Scientist: The target is a STAS/SEC14 domain-containing protein from Hymenobacteraceae, or possibly one domain of it. The site spans a helix, a neighbouring strand and the residues around them.

The target sequence is: MIIYQNGFMSLDYNPSTDILNVELPNVMEIGVAELKRSLEIVAENIQNYHIKRLLLDSSRVLVDQIEDEEYKGIVGQFLANLMKTRLERIARVNSSRLAHEKRVLQVTAEATQKLGTSITVKTFTGKPEALSWLLVQENS

The starting minibinder, 73 residues long, is: SRENEEFASFMARKFPEEAREAGRRAGISPERVERLRRSISDEEFERFDARYGQQLSPELARELLPEFFRELQ

Colleague: All the structures and outcomes we discuss are computed predictions, and none is a laboratory measurement. Mutations are always in the binder, and residues numbered above 73 belong to the target. Each design is compared with the working design, meaning the best one so far.

Scientist: What happens with histidine in place of Tyr52 and threonine in place of Glu63?

Colleague: Tyr52, in the binder's fourth helix, lies against target Leu105, Gln106 and Ala109. Glu63, in the fifth, hydrogen-bonds to Asn94 and touches Thr125. The pair is predicted to be strongly deleterious, with no reliable binding position. Both replacements are smaller and may fall short of those partners.

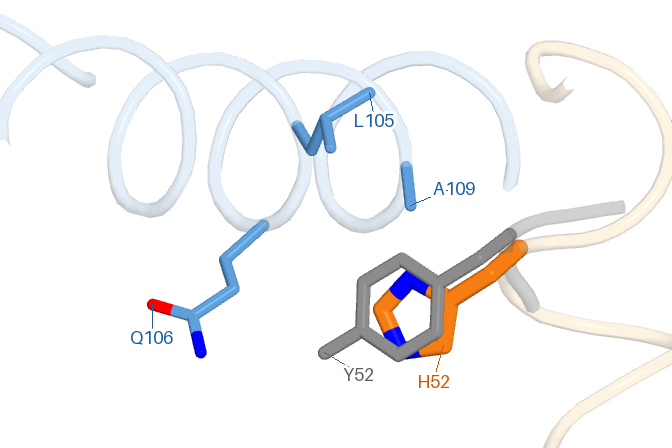
Histidine (orange) in place of binder Tyr52 (gray), with target Leu105, Gln106 and Ala109 in blue. The close-ups each come from a single predicted structure, whose polar contacts are dashed; some don't hold up in repeat predictions, and the text doesn't count them.

Scientist: And methionine in place of Arg51, with arginine in place of Glu67?

Colleague: Arg51 grazes the target helix around Ala109 and Glu110, while Glu67 rests on Leu98. This design is predicted to bind more weakly, and its placement is uncertain. Removing one charge and reversing another may upset the electrostatic match.

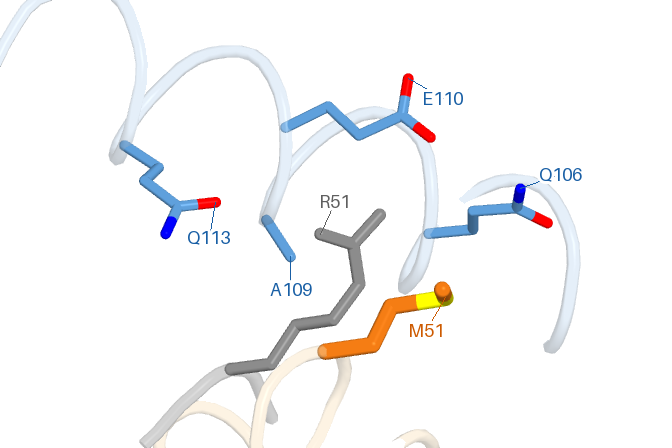
Methionine in place of Arg51, near target Gln106, Ala109, Glu110 and Gln113.

Scientist: What about glutamate in place of Gln54 and phenylalanine in place of Gln55?

Colleague: Gln54 brushes target Val121 and Lys122. Gln55 sits against Leu105 and Thr108, hydrogen-bonds to the Leu105 backbone, and pairs its own backbone with that of Thr123. The mutations are predicted to destabilize the complex greatly. No dependable arrangement emerges, perhaps partly because phenylalanine cannot supply glutamine's side-chain hydrogen bond.

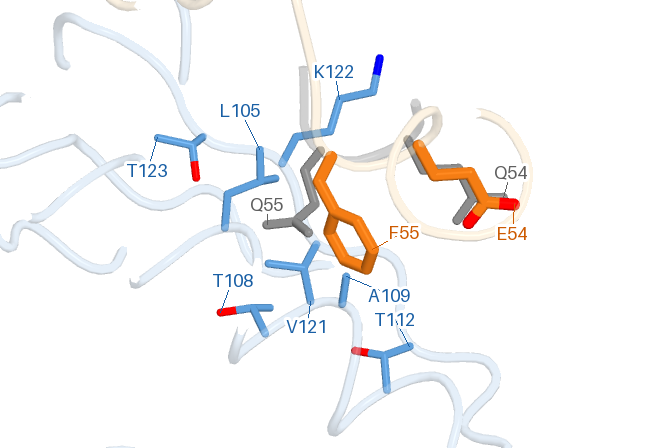
Glutamate and phenylalanine in place of Gln54 and Gln55, with target Leu105, Thr108, Val121 and Lys122.

Scientist: Suppose phenylalanine in place of Gln55 comes with methionine in place of Leu56.

Colleague: Gln55 links the target's helix and strand. So does Leu56, in the following loop, which touches Leu105 and bonds through its backbone to Lys122. Much weaker binding is predicted, without a settled binding position. Altering two adjacent links may unseat this segment, though their effects cannot be separated.

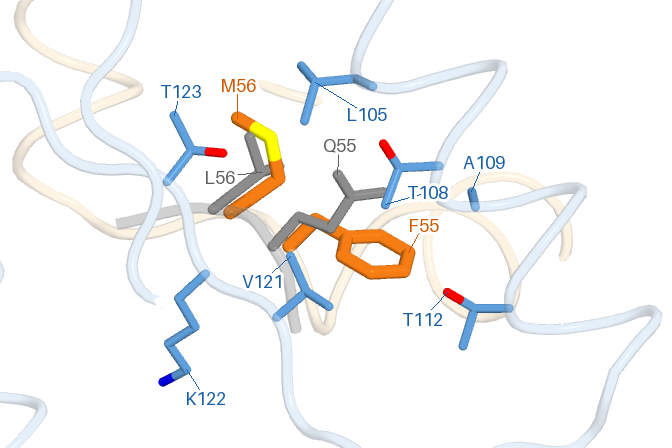
Phenylalanine and methionine in place of Gln55 and Leu56, beside target Leu105, Thr108, Lys122 and Thr123.

Scientist: What does phenylalanine in place of Leu60 do?

Colleague: Leu60, early in the fifth helix, contacts target Asn94 and Thr123. The design is predicted to bind far more tightly and becomes the working design. Phe60 keeps both partners and also reaches Glu101 and Leu105, so the larger ring probably fills space between helix and strand. Elsewhere, the Gln54 backbone bonds to Lys122 and Ser57 meets Phe124, although Glu63 loses its bond to Asn94 and Glu59 now lies near the similarly charged Glu129.

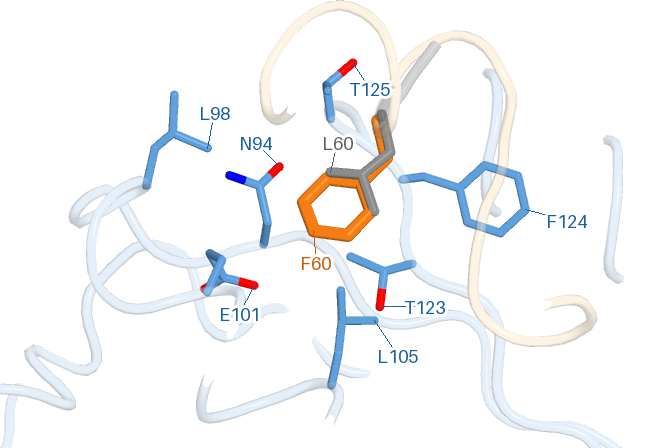
Phenylalanine in place of Leu60, among target Asn94, Glu101, Leu105 and Thr123.

Scientist: How about threonine in place of Gln55 and lysine in place of Glu59?

Colleague: Gln55 still bonds to the backbones of target Leu105 and Thr123, and Glu59 lies against Glu129. The combination is predicted to be highly deleterious, leaving no trustworthy model of the complex. Lysine should relieve the charge repulsion, so the trouble may be threonine, which is short and less suited to a helix.

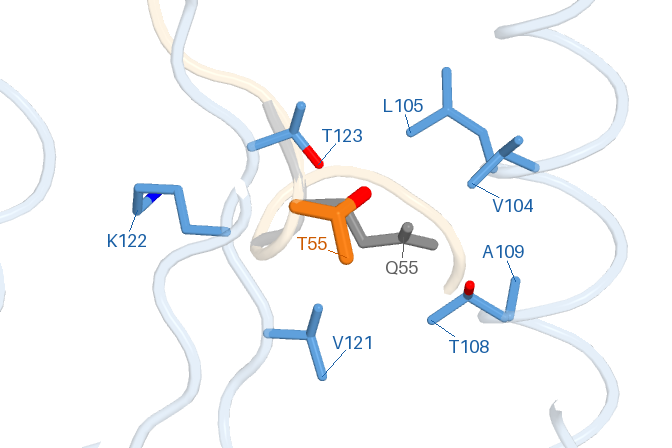
Threonine in place of Gln55, overlaid on the earlier design's pose, with target Leu105, Thr108 and Thr123.

Scientist: And tyrosine in place of Gly53, with serine in place of Phe60?

Colleague: Gly53 only skims target Lys122, whereas Phe60 meets Asn94, Glu101, Leu105 and Thr123. A large destabilization is predicted, and the binder has no clear placement. Small, polar serine probably leaves the ring's space empty, and tyrosine may add crowding.

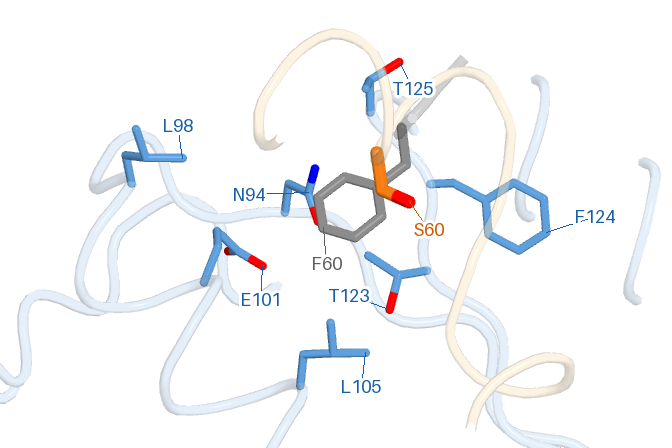
Serine in place of Phe60, with target Asn94, Glu101, Leu105 and Thr123.

Scientist: What about glutamate in place of Ala50 and aspartate in place of Glu59?

Colleague: Ala50 has no lasting contact with the target, and Glu59 sits against Glu129. This pair is predicted to be beneficial, and both mutations enter the working design. Glu50 has no steady partner either. Asp59 remains near Glu129, but touches Phe124 and hydrogen-bonds to both the backbone and side chain of Thr125. Binder Glu3 gains a salt bridge to Lys102, and Ser57 a backbone bond to Thr123. The shorter acid plausibly positions its carboxylate better, although Glu50 may contribute.

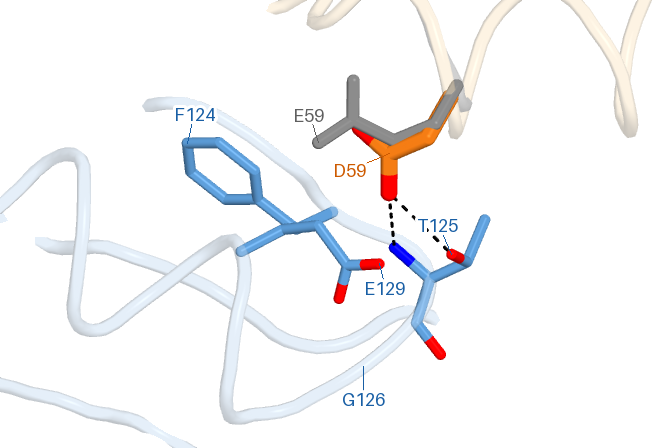
Aspartate in place of Glu59, beside target Phe124, Thr125, Gly126 and Glu129.

Scientist: Then alanine in place of Glu50, with phenylalanine in place of Gln55?

Colleague: Glu50 lacks a regular partner, while Gln55 engages target Leu105, Thr108 and Thr123. The design is predicted to bind more weakly. Phe55 adds Ala109, Thr112 and Val121 as neighbours but gives up the hydrogen bond to Leu105, and the Glu3 salt bridge disappears. The extra packing may not repay those losses.

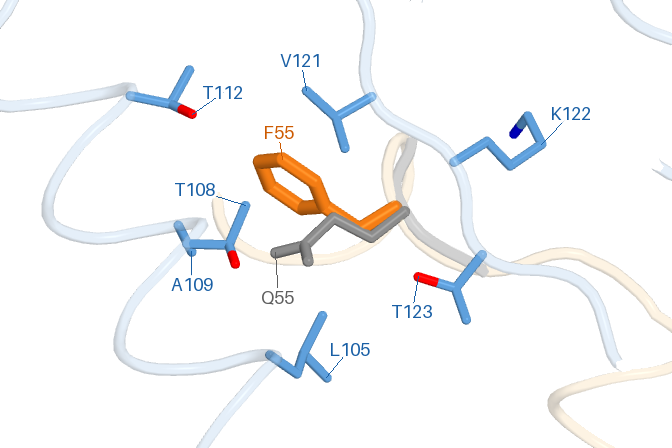
Phenylalanine in place of Gln55, among target Leu105, Ala109, Thr112 and Val121.

Scientist: What follows from leucine in place of Ala26 and glutamate in place of Asp59?

Colleague: Ala26, in the second helix, makes no consistent target contact, and Asp59 hydrogen-bonds to Thr125. These mutations are predicted to destabilize the complex. Glu59 still touches Thr125 and Glu129, but the hydrogen bonds go, as do Glu3's links to Lys102 and Gln106. That supports a preference for the shorter acid without isolating it.

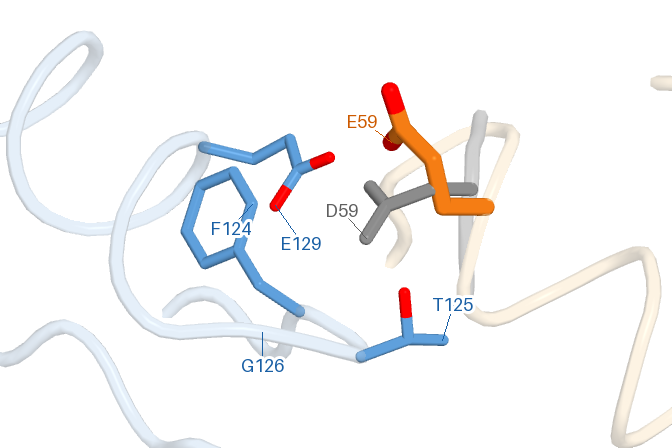
Glutamate in place of Asp59, near target Phe124, Thr125 and Glu129.

Scientist: And phenylalanine in place of Gln55 by itself?

Colleague: Gln55 lies against target Leu105 and Thr108 and bonds to the Leu105 backbone. Alone, the mutation is predicted to be deleterious. The ring again reaches Ala109, Thr112 and Val121 at the cost of that bond. Arg51 also loses Ala109 and Gln113, and Ser57 its backbone pairing with Thr123, suggesting that fitting the ring disturbs its neighbours here.

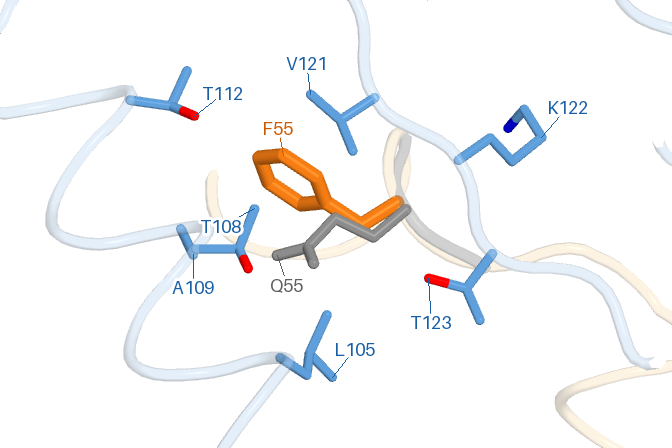
Phenylalanine in place of Gln55, with target Leu105, Thr108, Thr112 and Thr123.

Scientist: What about phenylalanine in place of Gln55 with alanine in place of Pro66?

Colleague: Gln55 has those same partners, and Pro66, within the fifth helix, has no persistent target contact. Together the mutations are predicted to stabilize the complex, so both carry into the working design. Phe55 contacts Leu105, Thr108, Ala109, Thr112 and Val121 and keeps the backbone bond to Thr123, while Glu3 loses Lys102 and Gln106. Since phenylalanine alone is unfavorable, Ala66 makes the difference in this setting. Contacts do not explain why, as it has no steady partner. Removing proline may let the helix form more regularly.

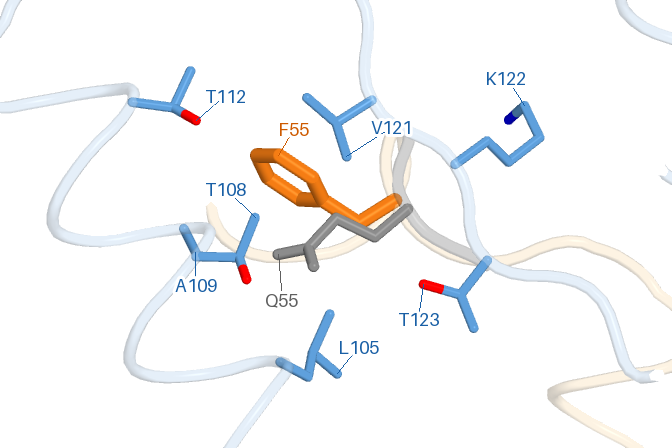
Phenylalanine in place of Gln55, beside target Leu105, Thr108, Ala109, Thr112 and Val121.

Scientist: How do aspartate in place of Phe55 and histidine in place of Leu56 fare?

Colleague: Both existing residues rest on target Leu105, with Phe55 extending to Ala109 and Val121. The design is predicted to bind much more weakly and has no reliable bound arrangement. Burying a charge and a polar ring against this largely nonpolar patch is probably costly.

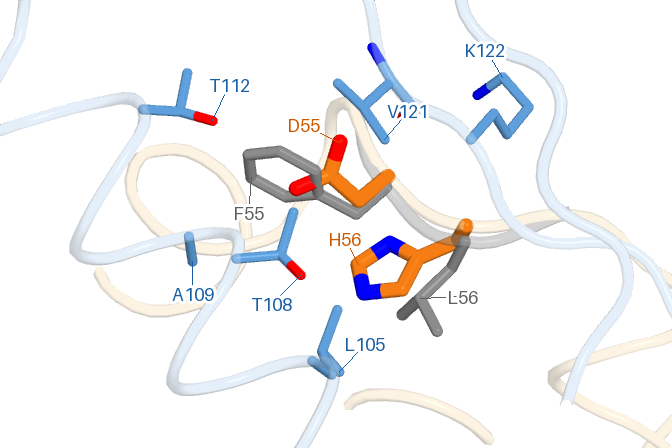
Aspartate and histidine in place of Phe55 and Leu56, overlaid on the earlier design's pose, with target Leu105, Ala109 and Val121.

Scientist: And leucine in place of Phe60?

Colleague: Phe60 now touches target Asn94, Glu101 and Thr123. The reversal is predicted to be deleterious. Leucine meets Asn94, Thr123 and Thr125 but misses Glu101. Arg51 gains a salt bridge to Glu110, yet binder Asn4, Phe7 and Tyr52 lose contacts along the target helix. The ring seems to help seat the wider interface.

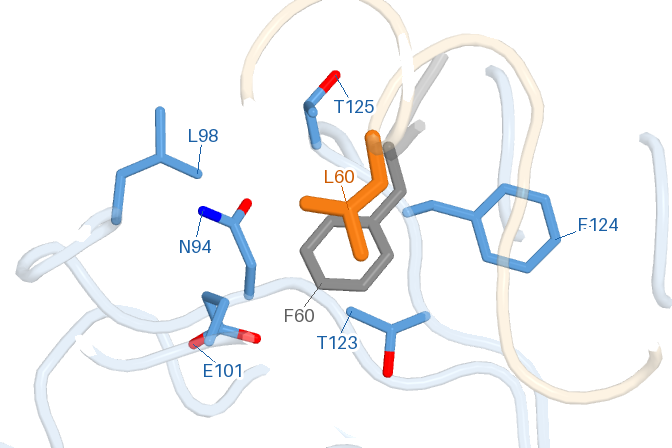
Leucine in place of Phe60, among target Asn94, Glu101, Thr123 and Thr125.

Scientist: What about asparagine in place of Leu64 and alanine in place of Glu67?

Colleague: Both lightly brush target Leu98, with Leu64 also near Glu101 and Glu67 near Ala99. The pair is predicted to destabilize the complex severely. Asn64 rests on Leu98, Ala67 has no steady partner, and Ser57, Asp59 and Glu63 each lose an interaction. Asparagine is polar and a poor helix former, so it may unsettle the fifth helix.

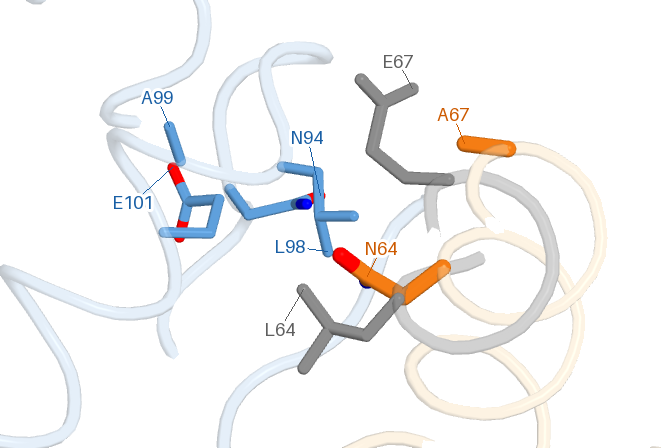
Asparagine and alanine in place of Leu64 and Glu67, near target Asn94, Leu98, Ala99 and Glu101.

Scientist: What does tryptophan in place of Ser57 do?

Colleague: Ser57, in the loop, touches target Lys122 and Phe124 and bonds to the Thr123 backbone through both its own backbone and its hydroxyl. Far weaker binding is predicted. Tryptophan keeps the packing and backbone pairing and even reaches Trp133, but the hydroxyl's bond is gone. That loss, perhaps compounded by bulk, appears to outweigh the added contact.

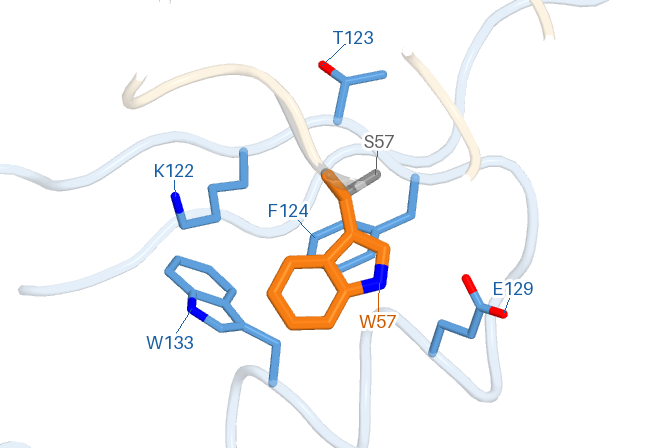
Tryptophan in place of Ser57, with target Lys122, Thr123, Phe124 and Trp133.

Scientist: And lysine in place of Asn4, with alanine in place of Ser57?

Colleague: Before that design comes glutamine in place of Leu56 with arginine in place of Glu63. Leu56 lies on target Leu105, and Glu63 against Leu98 and Thr125. These mutations are predicted to be strongly deleterious, with the binding position unresolved. Glutamine probably covers Leu105 less well, and the charge reversal may add to the cost.

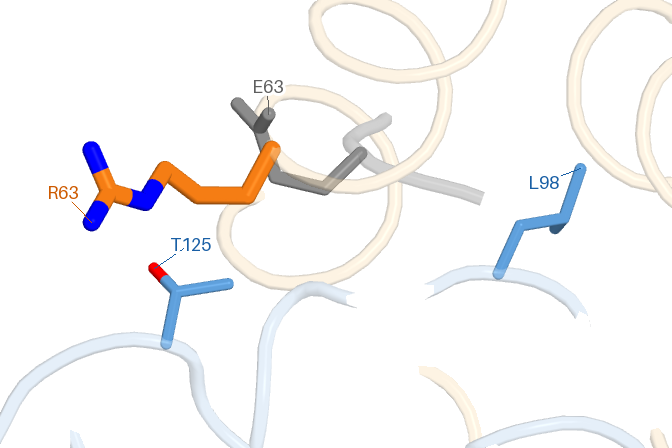
Arginine in place of Glu63, beside target Leu98 and Thr125.

Scientist: Now, what of lysine in place of Asn4 and alanine in place of Ser57?

Colleague: Asn4, in the first helix, hydrogen-bonds to target Lys102, and the Ser57 hydroxyl to the Thr123 backbone. The design is predicted to bind more weakly. Lys4 only grazes Lys102, possibly because their charges repel. Ala57 keeps the packing and backbone pairing, and Phe60 gains Phe124, but both side-chain hydrogen bonds are lost, which likely matters more.

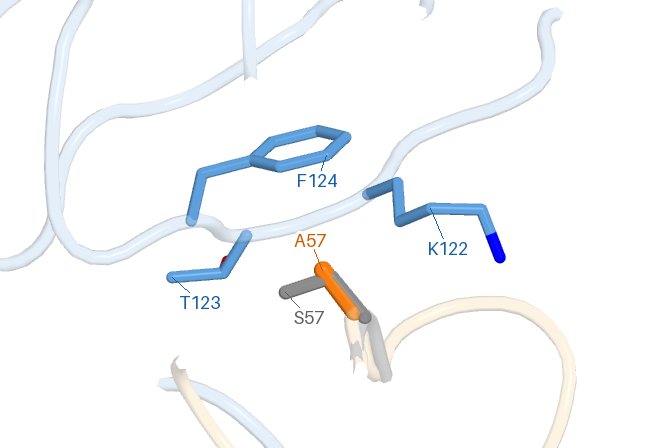
Alanine in place of Ser57, with target Lys122, Thr123 and Phe124.

Scientist: How about tyrosine in place of Asn4 and threonine in place of Asp59?

Colleague: Asn4 bonds to target Lys102, and Asp59 to Thr125. The mutations are predicted to destabilize the complex greatly. Tyr4 simply leans on Lys102, and Thr59 scarcely reaches Phe124, Thr125 or Glu129. Losing hydrogen bonds at both positions is the probable cause.

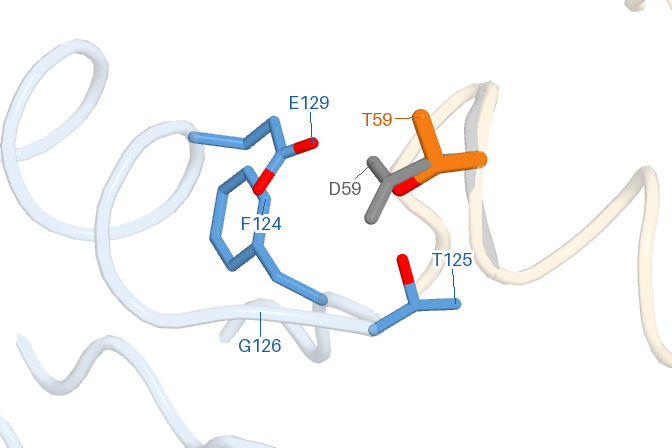
Threonine in place of Asp59, near target Phe124, Thr125 and Glu129.

Scientist: Which design is best overall?

Colleague: It has glutamate in place of Ala50, phenylalanine in place of Gln55, aspartate in place of Glu59, phenylalanine in place of Leu60 and alanine in place of Pro66. It is predicted to bind far more tightly than the starting design, with a confidently modelled interface.

Its sequence is: SRENEEFASFMARKFPEEAREAGRRAGISPERVERLRRSISDEEFERFDERYGQFLSPDFARELLAEFFRELQ

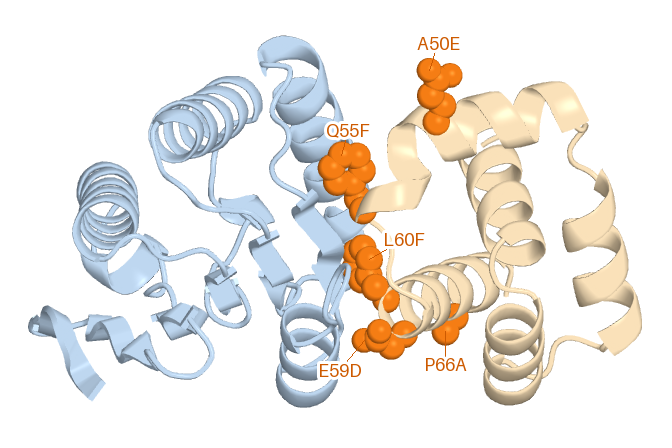
The whole final complex, with the target pale blue, the binder pale orange and side chains that differ from the start as orange spheres.

Scientist: So what does this target want from a binder?

Colleague: The predictions favor packing between the target's helix and strand, together with hydrogen bonds along the strand. The clearest preference is phenylalanine at binder position 60, against target Asn94, Glu101 and Thr123. Serine suits position 57, where backbone and hydroxyl both engage Thr123. Aspartate appears to suit position 59 by bonding to Thr125, though that evidence comes from paired mutations.

Around target Leu105, the favored design places Phe7, Tyr52, Phe55 and Leu56, with Asn4 bonding to nearby Lys102. Phenylalanine at 55 is favored over glutamine only alongside alanine at 66, so a position without a steady target contact can decide whether a larger side chain pays off.

The predictions argue against shrinking residue 60 or putting a bulky ring at 57. They also disfavor combinations that bring short polar residues to 55, make 56 or 64 polar, or remove the acids at 63 and 67. Extra contact is no sure gain here when it costs a well-placed hydrogen bond.